The target is a bacterial carrier domain-containing protein, or possibly one domain of it, and the binder is a nanobody.

Target sequence: MQNAETANSELFKDVVQLIVEAVNLRGVDASTLTPETSLREGGLELDSIDILEIVVTIEHRYGVKIANAEDGKKHFRNLGSIAEFVRQHRVQP

Starting nanobody: QVQLVESGGGSVQAGGSLRLSCAASGSDLEDLMVGWFRQAPGKEREGVAALIEWADIRYYADSVKGRFTVSLDNAKNTVYLQMNSLKPEDTALYYCAASSDYSALLLGVSYYDYWGQGTQVTVSA

Predicted starting complex, target first:
């Protein structure tokens, strides 16, 4: 039986796995990635095209949409902010 | 609901420069995927440059890399295409385009919903 904290932990793992696959992060052990891991400098050091690939992939997988620049900047900062965006906005299965 | 108006086209000799402008109304360009396209006589419309401001994306077709620069002025809601080292093969009708949906295929004509009327650029040898 799934509770909210277990569901959130599984969602974070799903989001991380999706990102690792979408941008082909070689040499990164997914178990070392945390909600605080930045997408850019100091973290995964992804370029802007990689981040766009993540945006489009997240939008398609979870049925969510980045509606404006503010949301893009806010939600696509680190792994935790992406997972939280998905949790709050996805179409419930 | 988004209206786009290009300007700044004209005639120039090879090696010269032009700056195209695209002023928008109806939505803020900083929220959109923005593209520059061109169509030479008898050819298909092709992508030249694309911008997604919040993602810091400036993407260019190989034929224009190093010569063209796309930028956005948020205060004027206007995107620019600075074209340097122009060649006769750059002669075309240039269009500004925008989309409220993002795509990794940044130069794909079919991914853009809003289009301007175009501005002519003519580069003589």
């Amino acid at each position: 039986m799934q509770n909210a904290e277990t569901a959130n932990s599984e969602l974070f793992k799903d989001v991380v796995q999706l990102i690792v696959e979408a941008v082909n992060l070689r040499g990164v052990d997914a178990s070392t990635l945390t909600p605080e891991t930045s997408l850019r400098e100091g973290g995964l050091e992804l370029d802007s095209i990689d981040i766009l690939e993540i945006v489009v992939t997240i939008e398609h997988r979870y049925g969510v949409k980045i509606a404006n620049a503010e949301d893009g900047k806010k939600h696509f900062r680190n792994l935790g902010s992406i997972a939280e965006f998905v949790r709050q906005h996805r179409v419930q299965p | 609901q988004v209206q786009l108006v290009e300007s700044g086209g004209g005639s120039v000799q090879a090696g010269g420069s032009l700056r195209l402008s695209c002023a928008a109304s109806g939505s803020d360009l900083e929220d959109l995927m923005v593209g520059w396209f061109r169509q030479a006589p008898g050819k298909e419309r092709e992508g030249v440059a694309a911008l997604i401001e919040w993602a810091d994306i400036r993407y260019y077709a190989d034929s224009v890399k190093g010569r063209f620069t796309v930028s956005l002025d948020n205060a004027k809601n206007t995107v620019y295409l600075q074209m340097n080292s122009l060649k006769p093969e750059d002669t075309a009708l240039y269009y500004c385009a925008a989309s409220s949906d993002y795509s990794a295929l940044l130069l794909g004509v079919s991914y853009y919903d809003y289009w301007g009327q175009g501005t002519q650029v003519t580069v003589s040898a």

Residues are numbered sequentially along each chain, not by an antibody scheme. The site is largely helical, with the target's nonpolar Leu52, Val55, Ile66 and Ala69 among polar residues such as Arg40, Ser48 and Lys65. All structures and outcomes here are predictions computed from models, not measurements. Each mutant is built on and compared with the template, the best design so far. Changes are always in the binder, and the residues they touch are the target's.

The first mutant has leucine in place of Trp54 and threonine in place of Ile57, both in CDR2. The tryptophan rests against the target's Val55, Ala69, Gly72 and Lys73, and the isoleucine against Ser48 and Leu52. This is likely a far poorer binder than the template. No reliable complex emerges; both changes remove nonpolar surface, and either could be responsible.

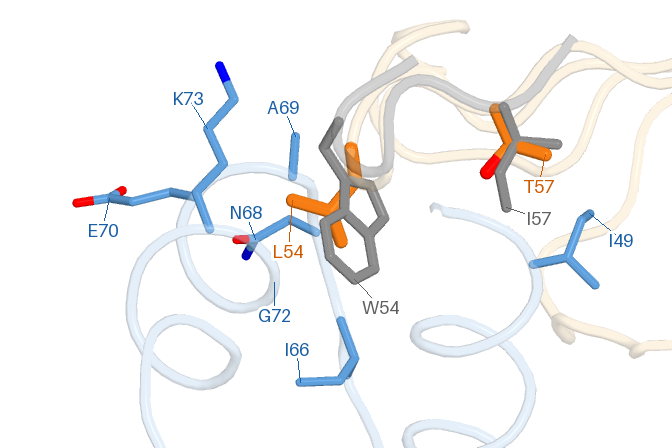
Leucine at 54 and threonine at 57, laid onto the earlier pose near the target's Ile49, Ala69 and Lys73, with old side chains gray, new ones orange and target residues blue. These views use one predicted model apiece and draw its polar contacts as dashes; the discussion ignores those that don't recur across predictions.

Next comes asparagine in place of Tyr102, a CDR3 residue lying against the target's Ile66. The change makes predicted binding weaker. Asparagine touches Leu52 and hydrogen-bonds to Glu59, while the binder's Trp54 picks up Ile66 and its Ser100 loses a backbone hydrogen bond to Lys65. A small amide probably cannot replace the ring's nonpolar packing.

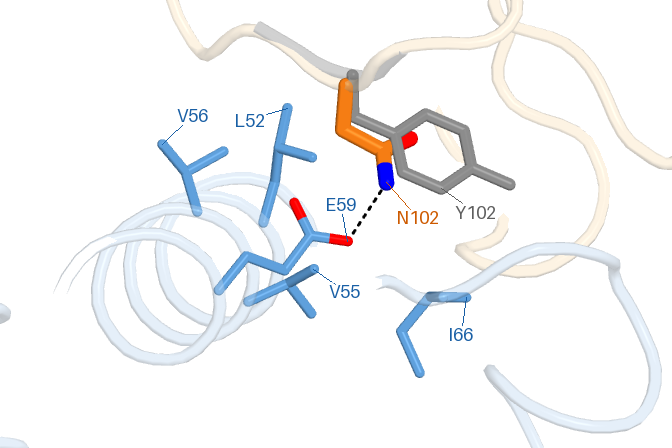
Asparagine in place of Tyr102, with the target's Leu52, Glu59 and Ile66.

With glutamine in place of Ile57, which contacts Ser48 and Leu52, predicted binding deteriorates sharply. The model finds no dependable pose, perhaps because a polar amide is a poor neighbor for the target's leucine.

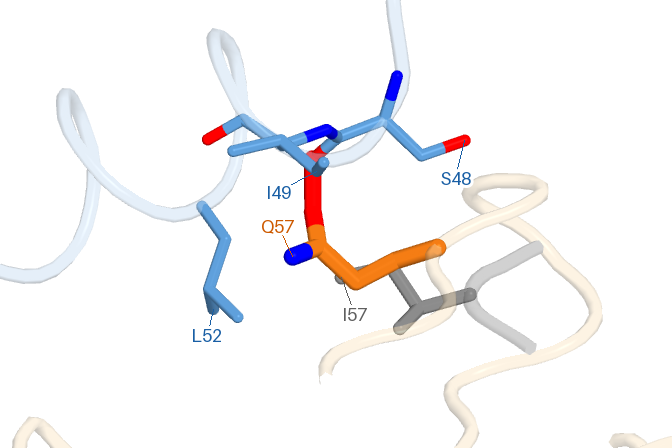
Glutamine in place of Ile57, with the target's Ser48, Ile49 and Leu52.

The backbone of Ala55 in CDR2 hydrogen-bonds to the target's Arg40 and Ser48. With serine in place of Ala55, the binder is expected to hold on about as tightly as the template does. Those bonds persist, presumably because they do not involve the side chain. The alanine stays.

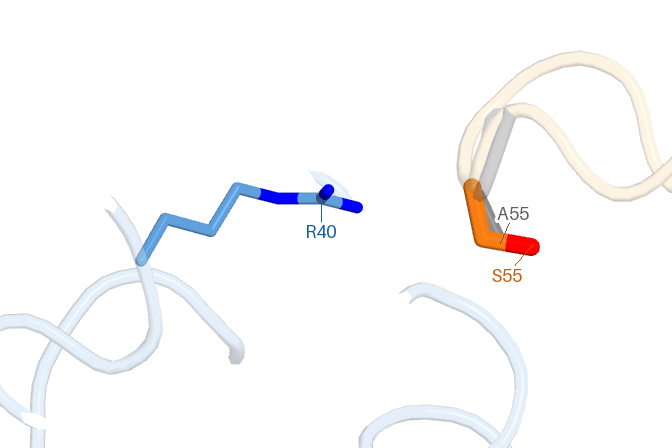
Serine in place of Ala55, with the target's Arg40.

Valine in place of Ile57 shortens the side chain that meets Ser48 and Leu52. This is likely a better binder, and it becomes the template. Valine packs against Ser48 alone, while the binder's neighboring Asp56 gains a salt bridge to Arg40. A smaller but still nonpolar residue may let the loop settle more favorably.

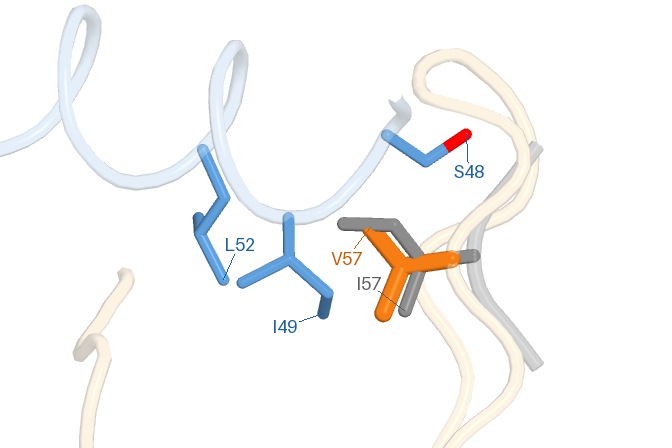
Valine in place of Ile57, with the target's Ser48, Ile49 and Leu52.

The next mutant combines serine in place of Asp56 with leucine in place of Ser103 in CDR3. The aspartate pairs with Arg40 and bonds to Ser48 through its backbone; Ser103 only grazes Leu52 and Val56. Together the changes make predicted binding much weaker, with no credible pose. Lost charge or added bulk could be the cause.

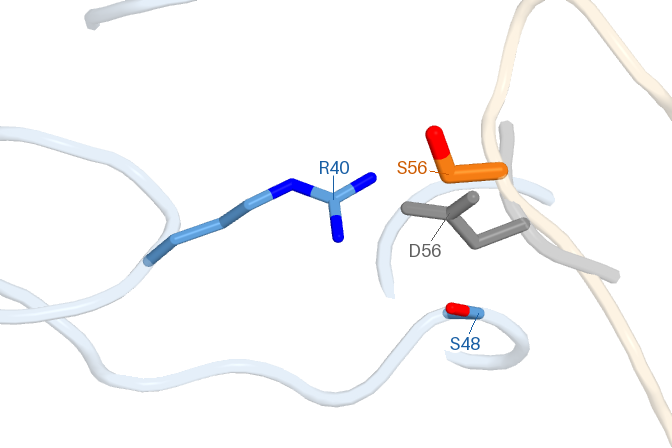
Serine in place of Asp56, with the target's Arg40 and Ser48.

In CDR1, Asp31 touches the target's Asn68 and hydrogen-bonds to the Ala69 backbone; in CDR2, Ile52 meets the target's Leu52. With leucine in place of Asp31 and tryptophan in place of Ile52, predicted binding deteriorates greatly. The placement becomes uncertain. Leucine's side chain cannot hydrogen-bond and tryptophan may crowd the helix, but their effects cannot be separated.

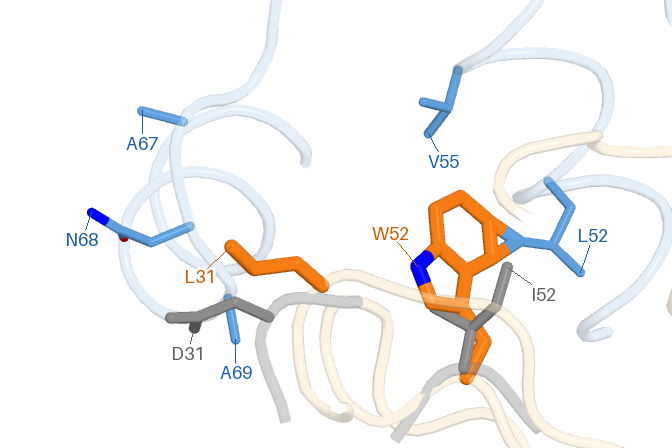
Leucine at 31 and tryptophan at 52, with the target's Leu52, Asn68 and Ala69.

Another mutant puts tryptophan in place of Glu30 and serine in place of Asp31. Both original CDR1 residues contact Ala69, and the aspartate also touches Asn68. The binder is expected to hold on far more loosely than the template does, and no trustworthy pose appears. The pair strips negative charge from the loop while adding a large ring; either might matter.

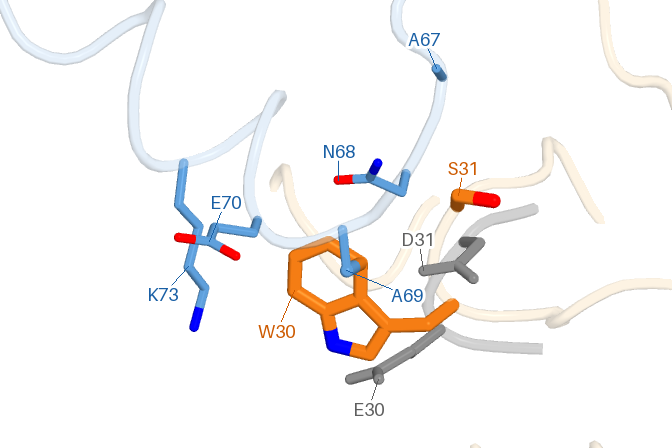
Tryptophan at 30 and serine at 31, with the target's Asn68, Ala69 and Lys73.

Leucine in place of Tyr102, the partner of the target's Ile66, is likely on par with the template, which is kept. Leucine packs against Leu52 instead, and the binder's Ser100 again loses its bond to Lys65. Since asparagine loses that bond too and fares worse, a sizeable nonpolar side chain seems to be what counts.

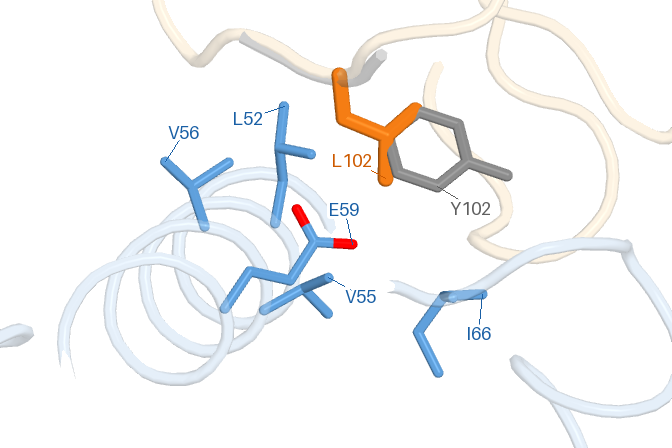
Leucine in place of Tyr102, with the target's Leu52, Val55 and Ile66.

Serine in place of Asp56, the partner of Arg40 and Ser48, now comes with tryptophan in place of Tyr59, a CDR2 residue that brushes Ile49. The pair makes predicted binding much weaker and leaves the pose unresolved. Both mutants with serine at 56 fare badly, which hints that the acid matters, though neither isolates it.

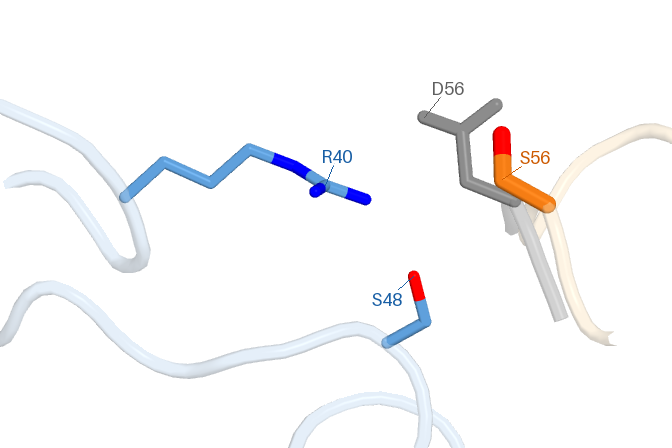
Serine in place of Asp56, with the target's Arg40 and Ser48.

With threonine in place of Tyr102, again replacing the ring against Ile66, predicted binding deteriorates steeply. No convincing complex forms. Threonine is probably too short and polar to cover the surface that tyrosine or leucine can reach.

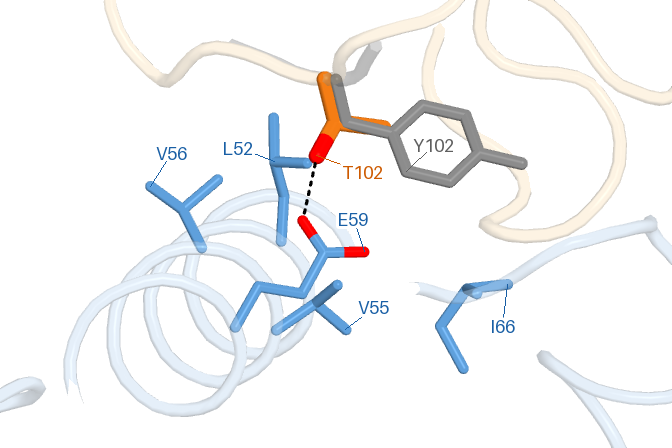
Threonine in place of Tyr102, with the target's Leu52, Val55 and Ile66.

Serine in place of Asp31, which contacts Asn68 and Ala69, is next paired with tyrosine in place of Ala104, a CDR3 residue that skims Leu52, Glu53 and Val56. The binder is expected to hold on about as tightly as the template does, so neither change is kept. Serine preserves the aspartate's contacts and tyrosine packs against the residues alanine skimmed, but the binder's Asp56 loses its salt bridge. Gains and losses may cancel.

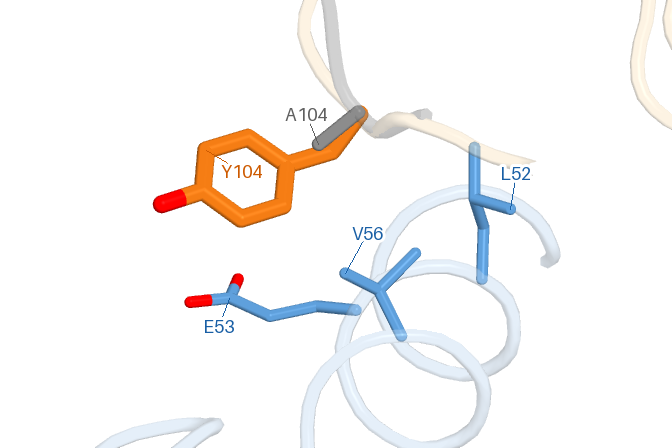
Tyrosine in place of Ala104, with the target's Leu52, Glu53 and Val56.

In the template, Trp54 lies against the target's Val55, Ile66, Ala69, Gly72 and Lys73. Arginine in place of Trp54 likely gives a far poorer binder, and the model cannot place it reliably. A flexible, positive side chain plausibly suits neither this mostly nonpolar patch nor its lysine.

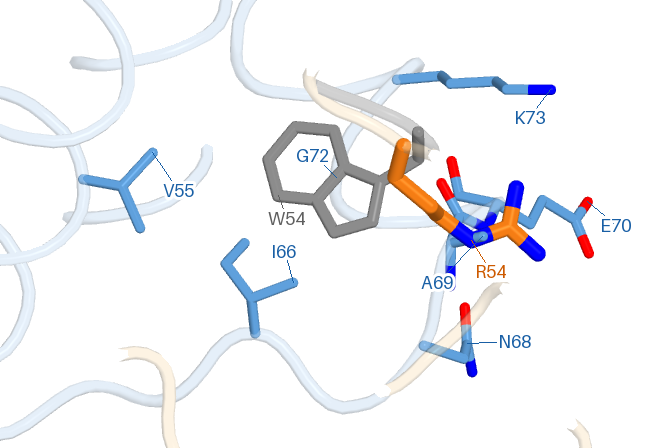
Arginine in place of Trp54, laid onto the earlier pose near the target's Val55, Ile66 and Lys73.

Tryptophan in place of Glu30, which rests on Ala69, is now tested alone. It makes predicted binding much weaker, with no settled pose. This change could therefore account for the earlier result with serine at 31. The ring may be too bulky, or the acid may be useful near the target's Lys73.

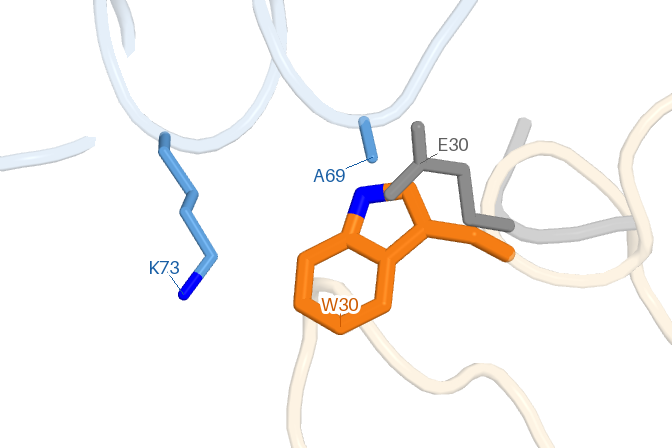
Tryptophan in place of Glu30, with the target's Ala69 and Lys73.

Leu106 in CDR3 packs against the target's Leu52. With methionine in place of Leu106, predicted binding deteriorates. Methionine keeps that contact, but the binder's Asp56 loses its salt bridge to Arg40. The more flexible side chain may support the interface less firmly.

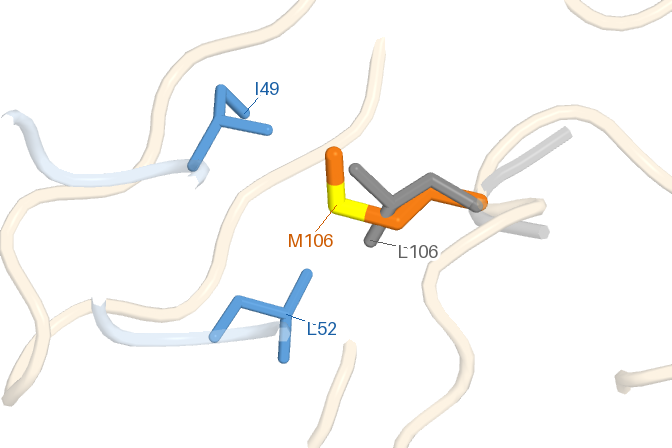
Methionine in place of Leu106, with the target's Ile49 and Leu52.

With asparagine in place of Tyr59, which only brushes Ile49, the binder is expected to hold on far more loosely than the template does. Asparagine makes no consistent contact with the target. Losing so light a touch does not explain so large an effect.

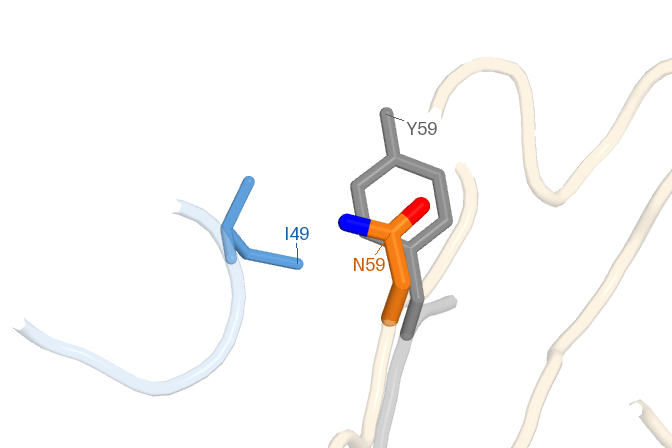
Asparagine in place of Tyr59, with the target's Ile49.

The next mutant has histidine in place of Trp54, on the patch from Val55 to Lys73, and isoleucine in place of Leu106, against Leu52. It is likely a far poorer binder than the template and has no dependable pose. Histidine's smaller ring may underfill the patch, although the isoleucine could also contribute.

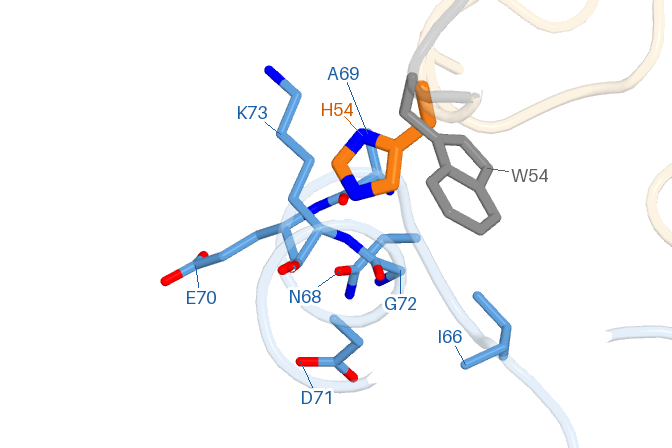
Histidine in place of Trp54, laid onto the earlier pose near the target's Ile66, Ala69 and Lys73.

Glutamate in place of Asp56, which engages Arg40 and Ser48, comes with tryptophan in place of Ser100, whose backbone bonds to Lys65 from CDR3. The pair makes predicted binding stronger, and this mutant becomes the template. The salt bridge and backbone bonds all remain, so the contacts do not explain the gain. The longer acid may reach Arg40 more comfortably, but neither change can be credited alone.

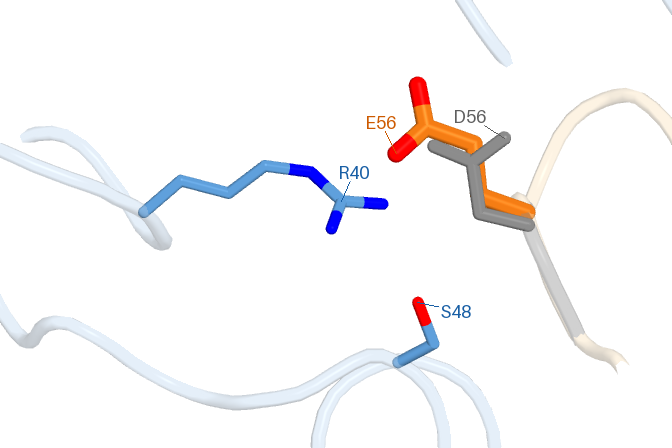
Glutamate in place of Asp56, with the target's Arg40 and Ser48.

With leucine in place of Ala104, which lightly touches Leu52, Glu53 and Val56, predicted binding improves, and the change is kept. Leucine packs against Leu52 and Glu53, probably filling space that alanine leaves open along the helix.

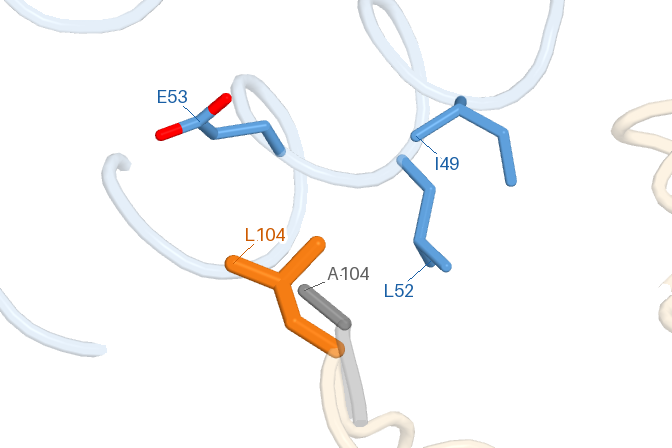
Leucine in place of Ala104, with the target's Ile49, Leu52 and Glu53.

This mutant is the best overall, carrying Glu56, Val57, Trp100 and Leu104. It is predicted to bind far better than the starting nanobody, and its modelled interface is confident.

Final nanobody: QVQLVESGGGSVQAGGSLRLSCAASGSDLEDLMVGWFRQAPGKEREGVAALIEWAEVRYYADSVKGRFTVSLDNAKNTVYLQMNSLKPEDTALYYCAASWDYSLLLLGVSYYDYWGQGTQVTVSA

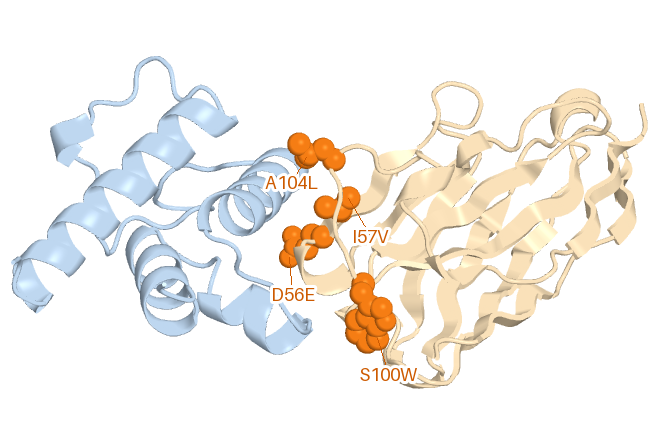
The final complex, with the target pale blue, the binder pale orange and side chains that differ from the start as orange spheres.

For this target, the predictions favor a nonpolar center with polar contacts around it. The binder's Trp54 covers the target's Val55, Ile66, Ala69, Gly72, Lys73 and Phe76, while its Ile52, Val57, Leu104 and Leu106 surround the target's Leu52. Binder position 102 suits a large hydrophobic residue, tyrosine or leucine. At the edges, the models favor an acid at 56 facing Arg40, a hydrogen-bonding residue at 31 facing Ala69, and backbone bonds from 55, 56 and 100 to Ser48 and Lys65. They weigh against replacing Trp54, and against tryptophan at 30, glutamine at 57, small polar residues at 102 and methionine at 106. Tyr59 is also best kept, light as its contact is.